# A nanobody at the helical surface of a DUF982 protein

The starting design is a nanobody (VHH) with no reliably predicted position on its target, a DUF982 domain-containing protein from Rhizobiaceae.

Target sequence: MNNPWSKPVVVLIGEPPVETTVETTQAAAWAMIEDWPVEDGPLIDRALIVCAEVDGGKRKPEDARAAFVAAAEEAGVLVSA

Starting nanobody: QVQLQESGGGLVQPGGSLRLSCAASGDTFSIFWIGWYRQSPGKQRELVATIFGRGRTLHVYSVKGRFTISRENAKNAWYLQMNSLKPEDTGVYYCHADTKDFDGSWGQGTQVTVSS

The two are predicted to dock like this:
């Protein structure tokens, strides 16, 4: 899944937290696995599943964007969507 | 590139167990996650279970409590332990590896048939 989303999502993640622009399913998955402030939650779990489903060809990249935004809201890291 | 080979499929009675294996070769250090998918007759391929590079597993779809994904780092191998098998679990099972470059690879599939 190489194509960027039509609209980027900006999140405040990492240690120390930095505004990070996320444009693809791959970048979203990486952010949630490596830089997220929490390990668990229903929305991050869903977002990771949706990313895997996009990677497997079953879902559109924009589905991963929507799930990622929801996970970012859950974690309190969403800057802009 | 990563090359994947599934094995362990076969014919099993309802209620039985089967362990599928996915052996990886090539640039295996770049593997970001592994997913198991299945394709039942007449249906699209669907996600079954995923394991990430840090070892976290997510159980997807209707296999909760019955299937367990795991890995053996020494062999670059991943497993799907399938217990309490039902006829509706019949299908071709694929492993899929995704890398940090997101140039994912599919195995060729292994047939699982659950029948009396």
């Amino acid at each position: 899944m190489n194509n960027p989303w039509s609209k980027p999502v900006v999140v405040l993640i990492g240690e120390p937290p930095v505004e990070t622009t996320v444009e693809t399913t791959q970048a979203a998955a990486w952010a949630m696995i490596e830089d997220w402030p929490v390990e668990d939650g229903p929305l991050i779990d869903r977002a990771l599943i949706v990313c895997a489903e996009v990677d497997g060809g079953k879902r559109k990249p924009e589905d991963a964007r929507a799930a990622f935004v929801a996970a970012a809201e859950e974690a309190g890291v969403l800057v802009s969507a | 590139q990563v090359q994947l080979q599934e094995s362990g499929g076969g014919l099993v009675q309802p209620g039985g167990s089967l362990r599928l294996s996915c052996a990886a070769s090539g640039d295996t250090f770049s593997i970001f996650w592994i997913g198991w998918y299945r394709q039942s007759p007449g249906k699209q391929r669907e996600l079954v279970a995923t394991i990430f590079g840090r070892g976290r597993t997510l159980h997807v779809y209707s296999v909760k409590g019955r299937f367990t994904i795991s890995r053996e780092n020494a062999k670059n191998a991943w497993y799907l332990q399938m217990n309490s098998l039902k006829p509706e679990d019949t299908g071709v099972y694929y492993c899929h590896a995704d890398t940090k470059d997101f140039d994912g690879s599919w195995g060729q599939g292994t047939q699982v048939t659950v029948s009396s």

All structures and binding outcomes here come from computation, not experiment. Residues are numbered sequentially along each chain, without an antibody numbering scheme. Each variant is made from, and compared with, the best design so far, called the baseline.

## The CDR2 loop

The first variant, R54K with R56E in the binder's CDR2, scores below the baseline. It keeps the positive charge at position 54 and reverses it at 56. Neither design docks reliably, so contacts cannot explain the difference.

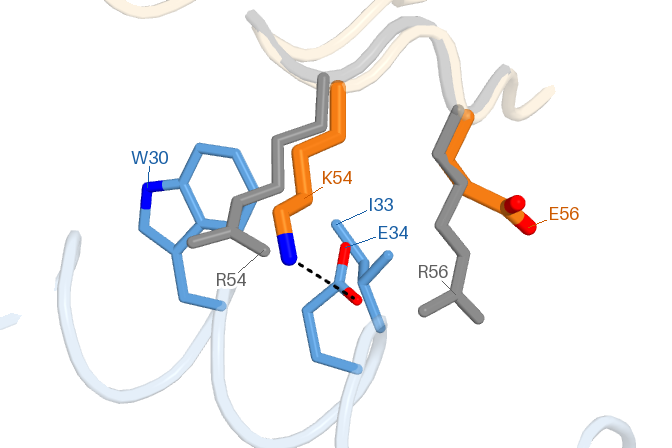
R54K and R56E near target W30, I33 and E34, with the old binder laid onto the new pose; old side chains are gray, new ones orange and target residues blue. Here and below, any dashes link polar atoms that lie close in one sampled model; the description keeps to bonds found in a majority of the models.

Pairing R54T with L58M is also expected to give a weaker binder. A charge is removed and a branched hydrophobic side chain becomes a flexible one, but the placement stays uncertain.

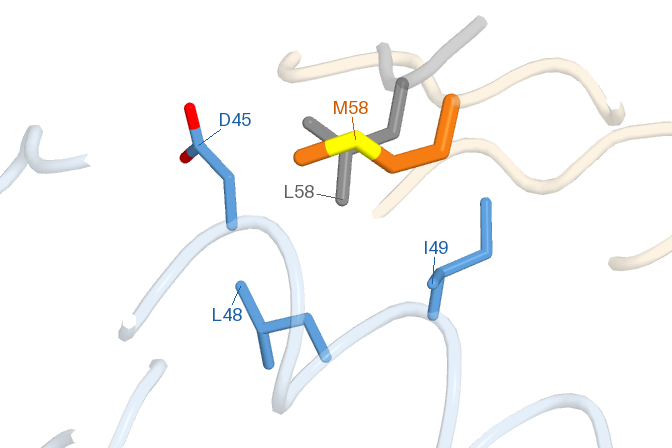
L58M beside target D45, L48 and I49.

F52L with R56Y scores below the baseline too. Taking an aromatic ring from position 52 and putting one in place of the arginine at 56 yields no dependable model of the complex.

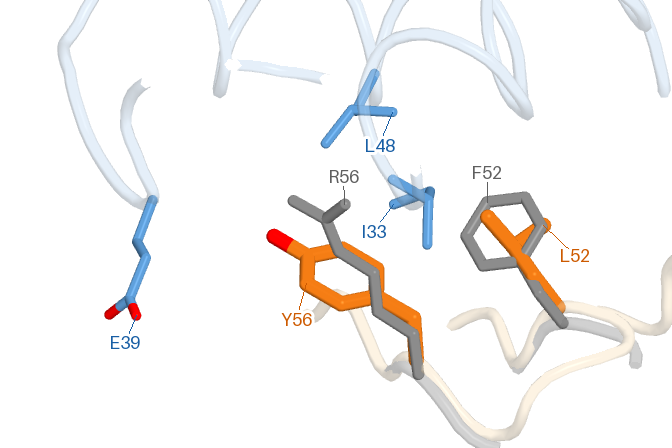
R56Y and F52L near target I33, E39 and L48, with the old binder overlaid on the new pose.

With R56G and L58Y, the expected binding is again weaker. Glycine removes a side chain and frees the backbone, while tyrosine adds bulk nearby. The pose remains unresolved, and none of these variants is kept.

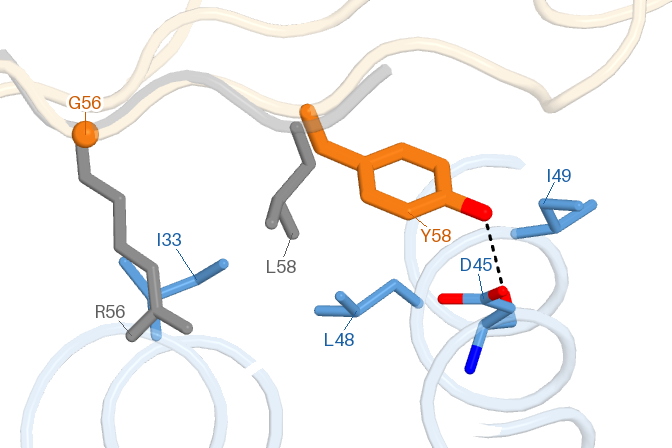
L58Y and R56G near target I33, D45, L48 and I49, with the old binder overlaid on the new pose.

## Aromatic positions across the loops

W33H in the binder's CDR1, together with F102Q in CDR3, scores below the baseline. Both edits make large aromatic residues smaller and more polar, without settling the nanobody on the target.

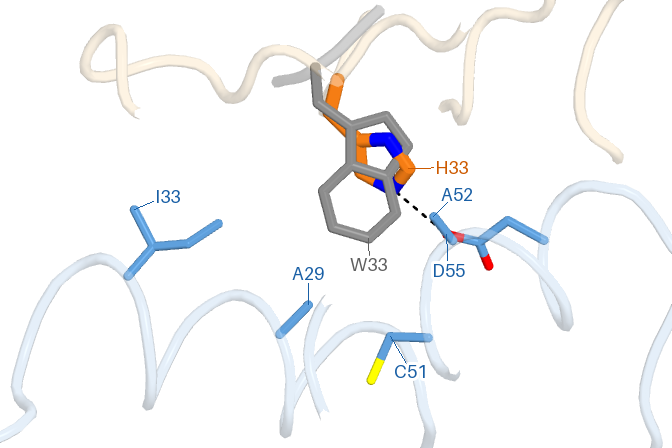
W33H among target A29, I33, C51, A52 and D55.

Acidic residues at the same positions, W33E and F102E, are likewise expected to make a weaker binder. There are still no trustworthy contacts to interpret, and the starting design remains the baseline.

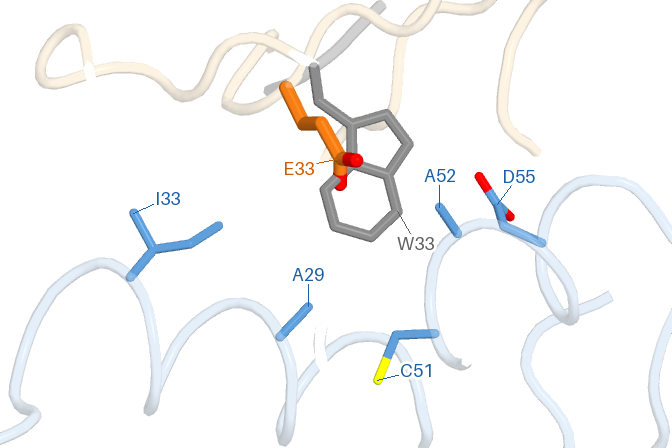
W33E among target A29, I33, C51, A52 and D55.

F52Y with F102E scores above the baseline. The nanobody now has a defined pose, with its Y52 resting against target I33 and its E102 grazing target Q26. Tyrosine keeps the ring and adds a hydroxyl, which may suit a partly exposed hydrophobic patch. F102E did not suffice alongside W33E, but neither edit is tested alone. Both are carried forward.

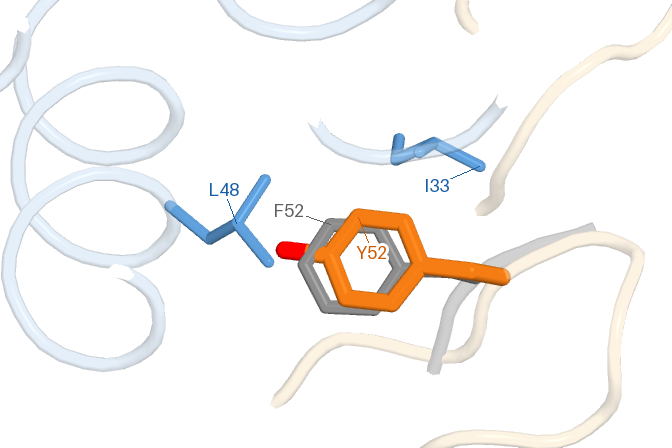
F52Y beside target I33 and L48.

## Around target I33 and its acidic neighbours

The combination of Y52F, R56Y and D98H scores far below the new baseline, and the pose becomes uncertain again. Before these edits, binder R56 forms a salt bridge with target D45 and a hydrogen bond to the backbone of target E39. Binder D98 hydrogen-bonds to target Q26, although it lies near the like-charged target D55. Tyrosine cannot replace arginine's charge pairing, a plausible cost that cannot be separated from the other edits.

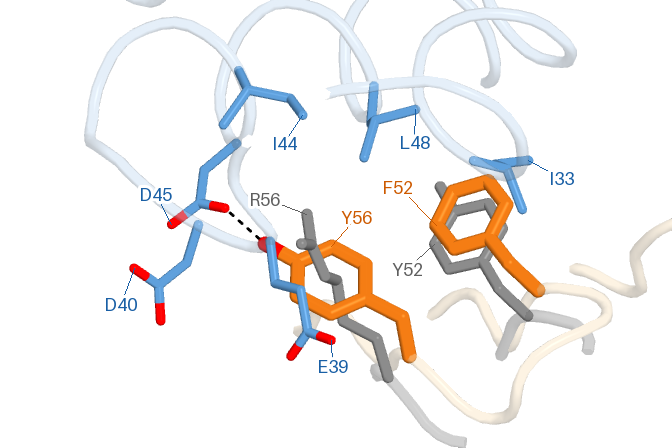
R56Y and Y52F with target I33, E39, D40, I44, D45 and L48.

A variant carrying R56W and K100Y is expected to be a much weaker binder. It replaces the same arginine, along with the CDR3 lysine that lies against target W30, and no reliable placement survives. Removing positive charge probably suits this acidic target poorly, whatever packing the rings might offer. The baseline stands.

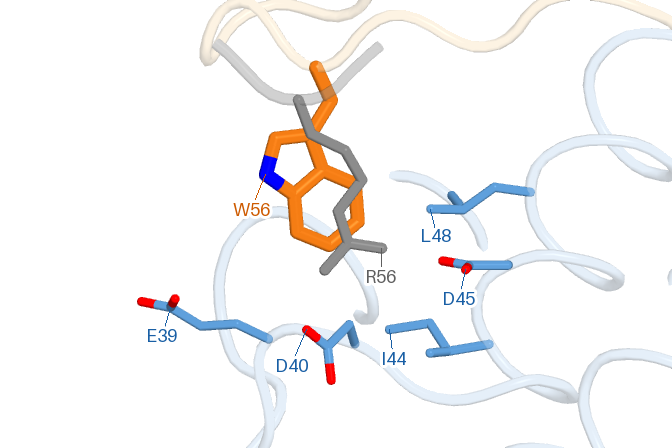
R56W near target E39, D40, I44, D45 and L48.

Together, G53I and R54K score far above the baseline, and both are kept. Binder G53 has no steady target contact, whereas isoleucine lightly touches target I33. At binder position 54, a salt bridge to target E34 gives way to a hydrogen bond with that residue's backbone. These modest changes do not explain so large a gain, though replacing glycine may also stiffen CDR2.

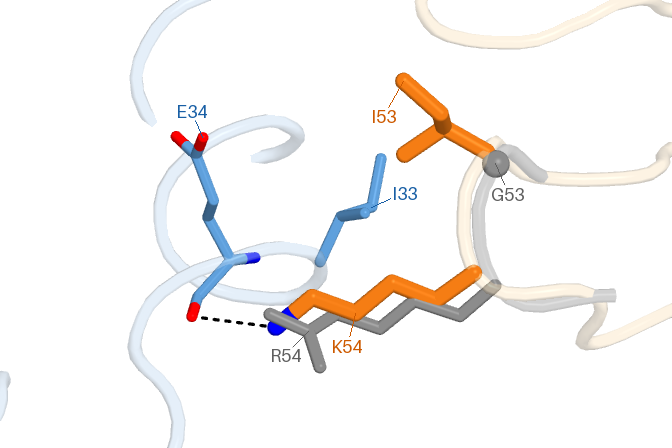
R54K and G53I beside target I33 and E34.

## Between target Q26 and D55

Y52F with D98F scores far below the baseline. Beforehand, binder Y52 lies against target I33 and L48, and binder D98 hydrogen-bonds to target Q26 and W30. Afterwards, the nanobody cannot be placed with confidence. Phenylalanine at 98 removes the like charge near target D55, but its side chain cannot make those hydrogen bonds. The missing hydroxyl at 52 may matter too, since both variants that remove it lose their pose.

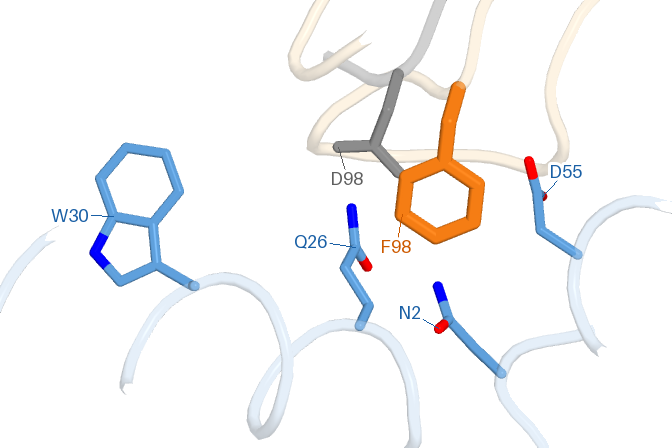
D98F among target N2, Q26, W30 and D55.

The variant with W33N, D98R and G104S is expected to be a stronger binder, and it becomes the baseline. Binder R98 packs against target Q26 and forms a salt bridge with target D55, turning a likely repulsion into an attraction. Unlike histidine or phenylalanine, arginine offers a dependable positive charge, which may compensate for aspartate's lost hydrogen bonds.

Meanwhile, binder N33 only brushes target D55, whereas the tryptophan rested on target A52, and position 104 has no steady contact before or after. Elsewhere, binder F32 gains target A29 and loses target E34, binder T50 meets target A52, and binder Y52 hydrogen-bonds to the backbone of target L48. The gain may therefore reflect a broader adjustment as well as the charge pair.

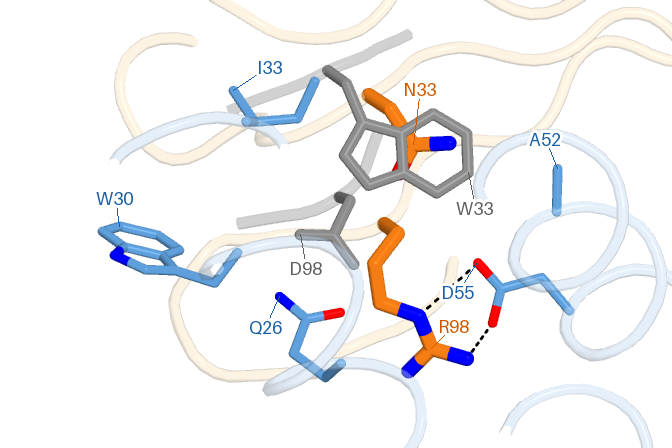
D98R and W33N with target Q26, W30, I33, A52 and D55.

G55N with H96G scores above that baseline, and both edits are retained. Binder position 55 makes no lasting target contact in either form, while glycine at 96 gives up histidine's packing against target D55. A salt bridge appears between the binder's framework E46 and target K58. The benefit may thus be indirect, perhaps through a change in how the nanobody sits.

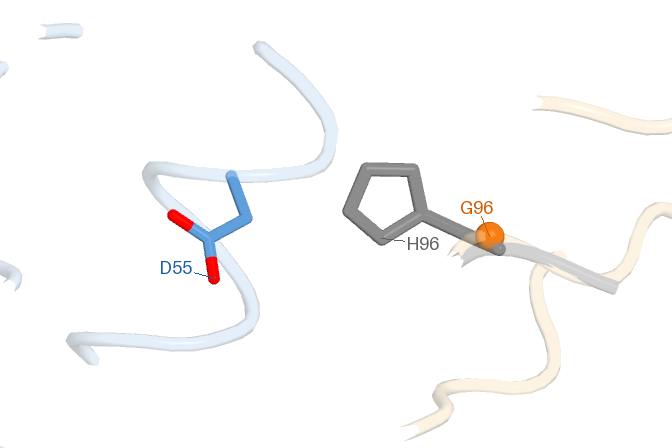
H96G beside target D55.

## CDR1 and the target helix from Q26 to E34

Combining F32M, H59K and E102V is expected to make a far weaker binder. Binder F32 spans target A29, W30 and I33, but methionine reaches only A29 and W30. Binder V102 trades glutamate's packing against target N2 and Q26 for a backbone hydrogen bond to Q26. At binder position 59, a glancing contact with target I49 becomes a salt bridge to target D40, a hydrogen bond to the target's E39 backbone and packing against its L48.

Elsewhere, binder Y61 engages target D45, but binder L47 loses target I49 and binder I53 loses target I33. Binder K54 now lies against target I33 and gives up the salt bridge it makes with target E34 in the current baseline. The new contacts apparently do not repay these losses, and the variant is dropped.

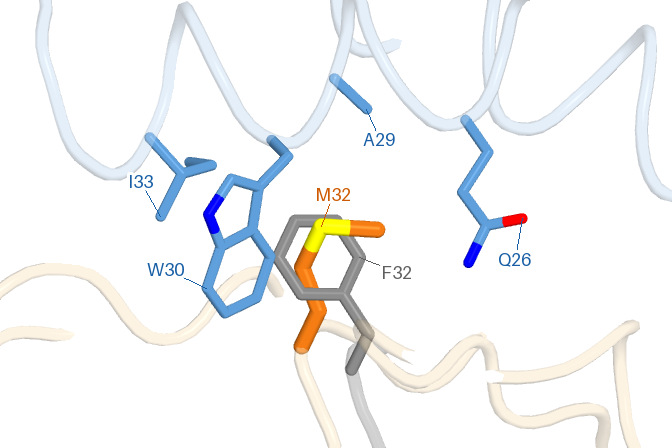
F32M with target Q26, A29, W30 and I33.

N33D with I53G also scores far below the baseline. Binder D33 packs against target I33, replacing asparagine's light contacts with target A52 and D55, while glycine at 53 keeps only a trace of isoleucine's contact with target I33. Binder R56, R98 and E102 gain contacts, but its T50 packing, Y52 hydrogen bond and K54 salt bridge disappear. An added acid near an acidic surface, a looser CDR2, or both could be responsible. Neither edit is kept.

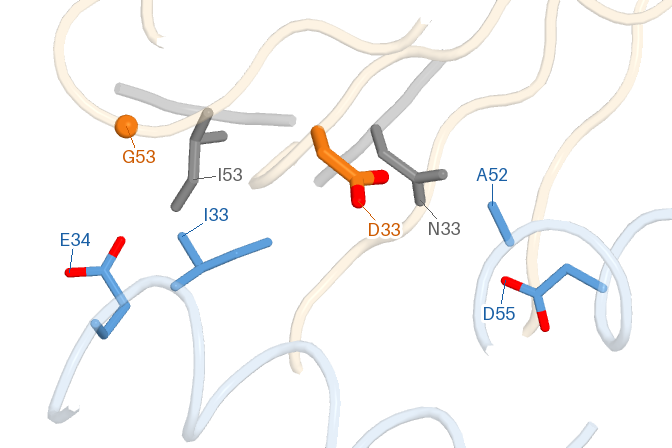
N33D and I53G with target I33, E34, A52 and D55.

With F32Y and E102F, much weaker binding is expected, and the baseline is unchanged. Binder Y32 retains target A29 and W30 but, like methionine, loses target I33. Binder F102 lies against target Q26, A27 and W30, leaving target N2. Binder Y52 gains target A29, while binder T99 loses its backbone hydrogen bond to target Q26. The bulkier side chains may disturb the fit along this helix, though their effects are not separated.

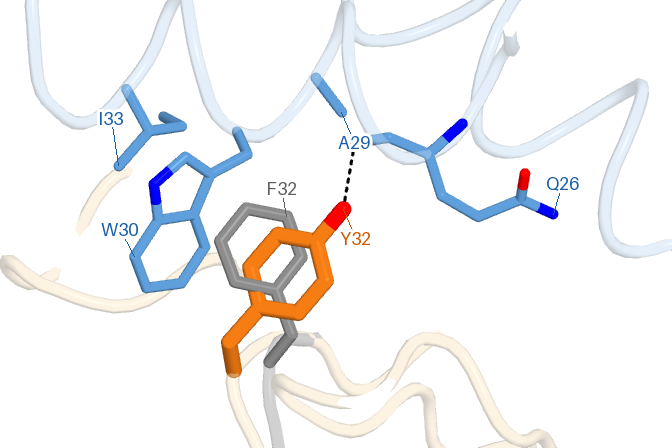
F32Y with target Q26, A29, W30 and I33.

## The whole interface

The best design overall carries W33N, F52Y, G53I, R54K, G55N, H96G, D98R, F102E and G104S. It scores far above the starting design, and its interface is predicted with confidence.

Final nanobody: QVQLQESGGGLVQPGGSLRLSCAASGDTFSIFNIGWYRQSPGKQRELVATIYIKNRTLHVYSVKGRFTISRENAKNAWYLQMNSLKPEDTGVYYCGARTKDEDSSWGQGTQVTVSS

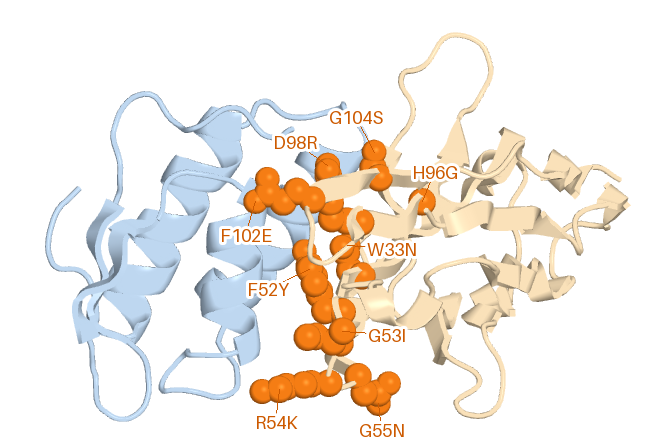
The final complex, with the target pale blue, the binder pale orange and side chains that differ from the start as orange spheres.

Because the edits come in groups, preferences at single positions are inferences. The predictions favor hydrophobic cover around target I33 and L48, supplied by phenylalanine at binder position 32, isoleucine at 53, leucine at 58 and a tyrosine at 52 that also hydrogen-bonds to the target backbone. Binder Y37, L47, T50 and W106 extend this cover along the target helix from I49 to G56.

Around that centre, the predictions favor complementary charges: binder K54, R56 and R98 pair with target E34, D45 and D55, respectively, and binder E46 pairs with target K58. In CDR3, the backbone of T99 and the long polar side chains of K100 and E102 engage the target's Q26 and W30 region.

The changes to avoid, judging by the lower-scoring variants, are replacing binder R56, removing the Y52 hydroxyl, placing an acid at binder position 33, and any edit at binder position 32 or 53 that loosens its packing against target I33.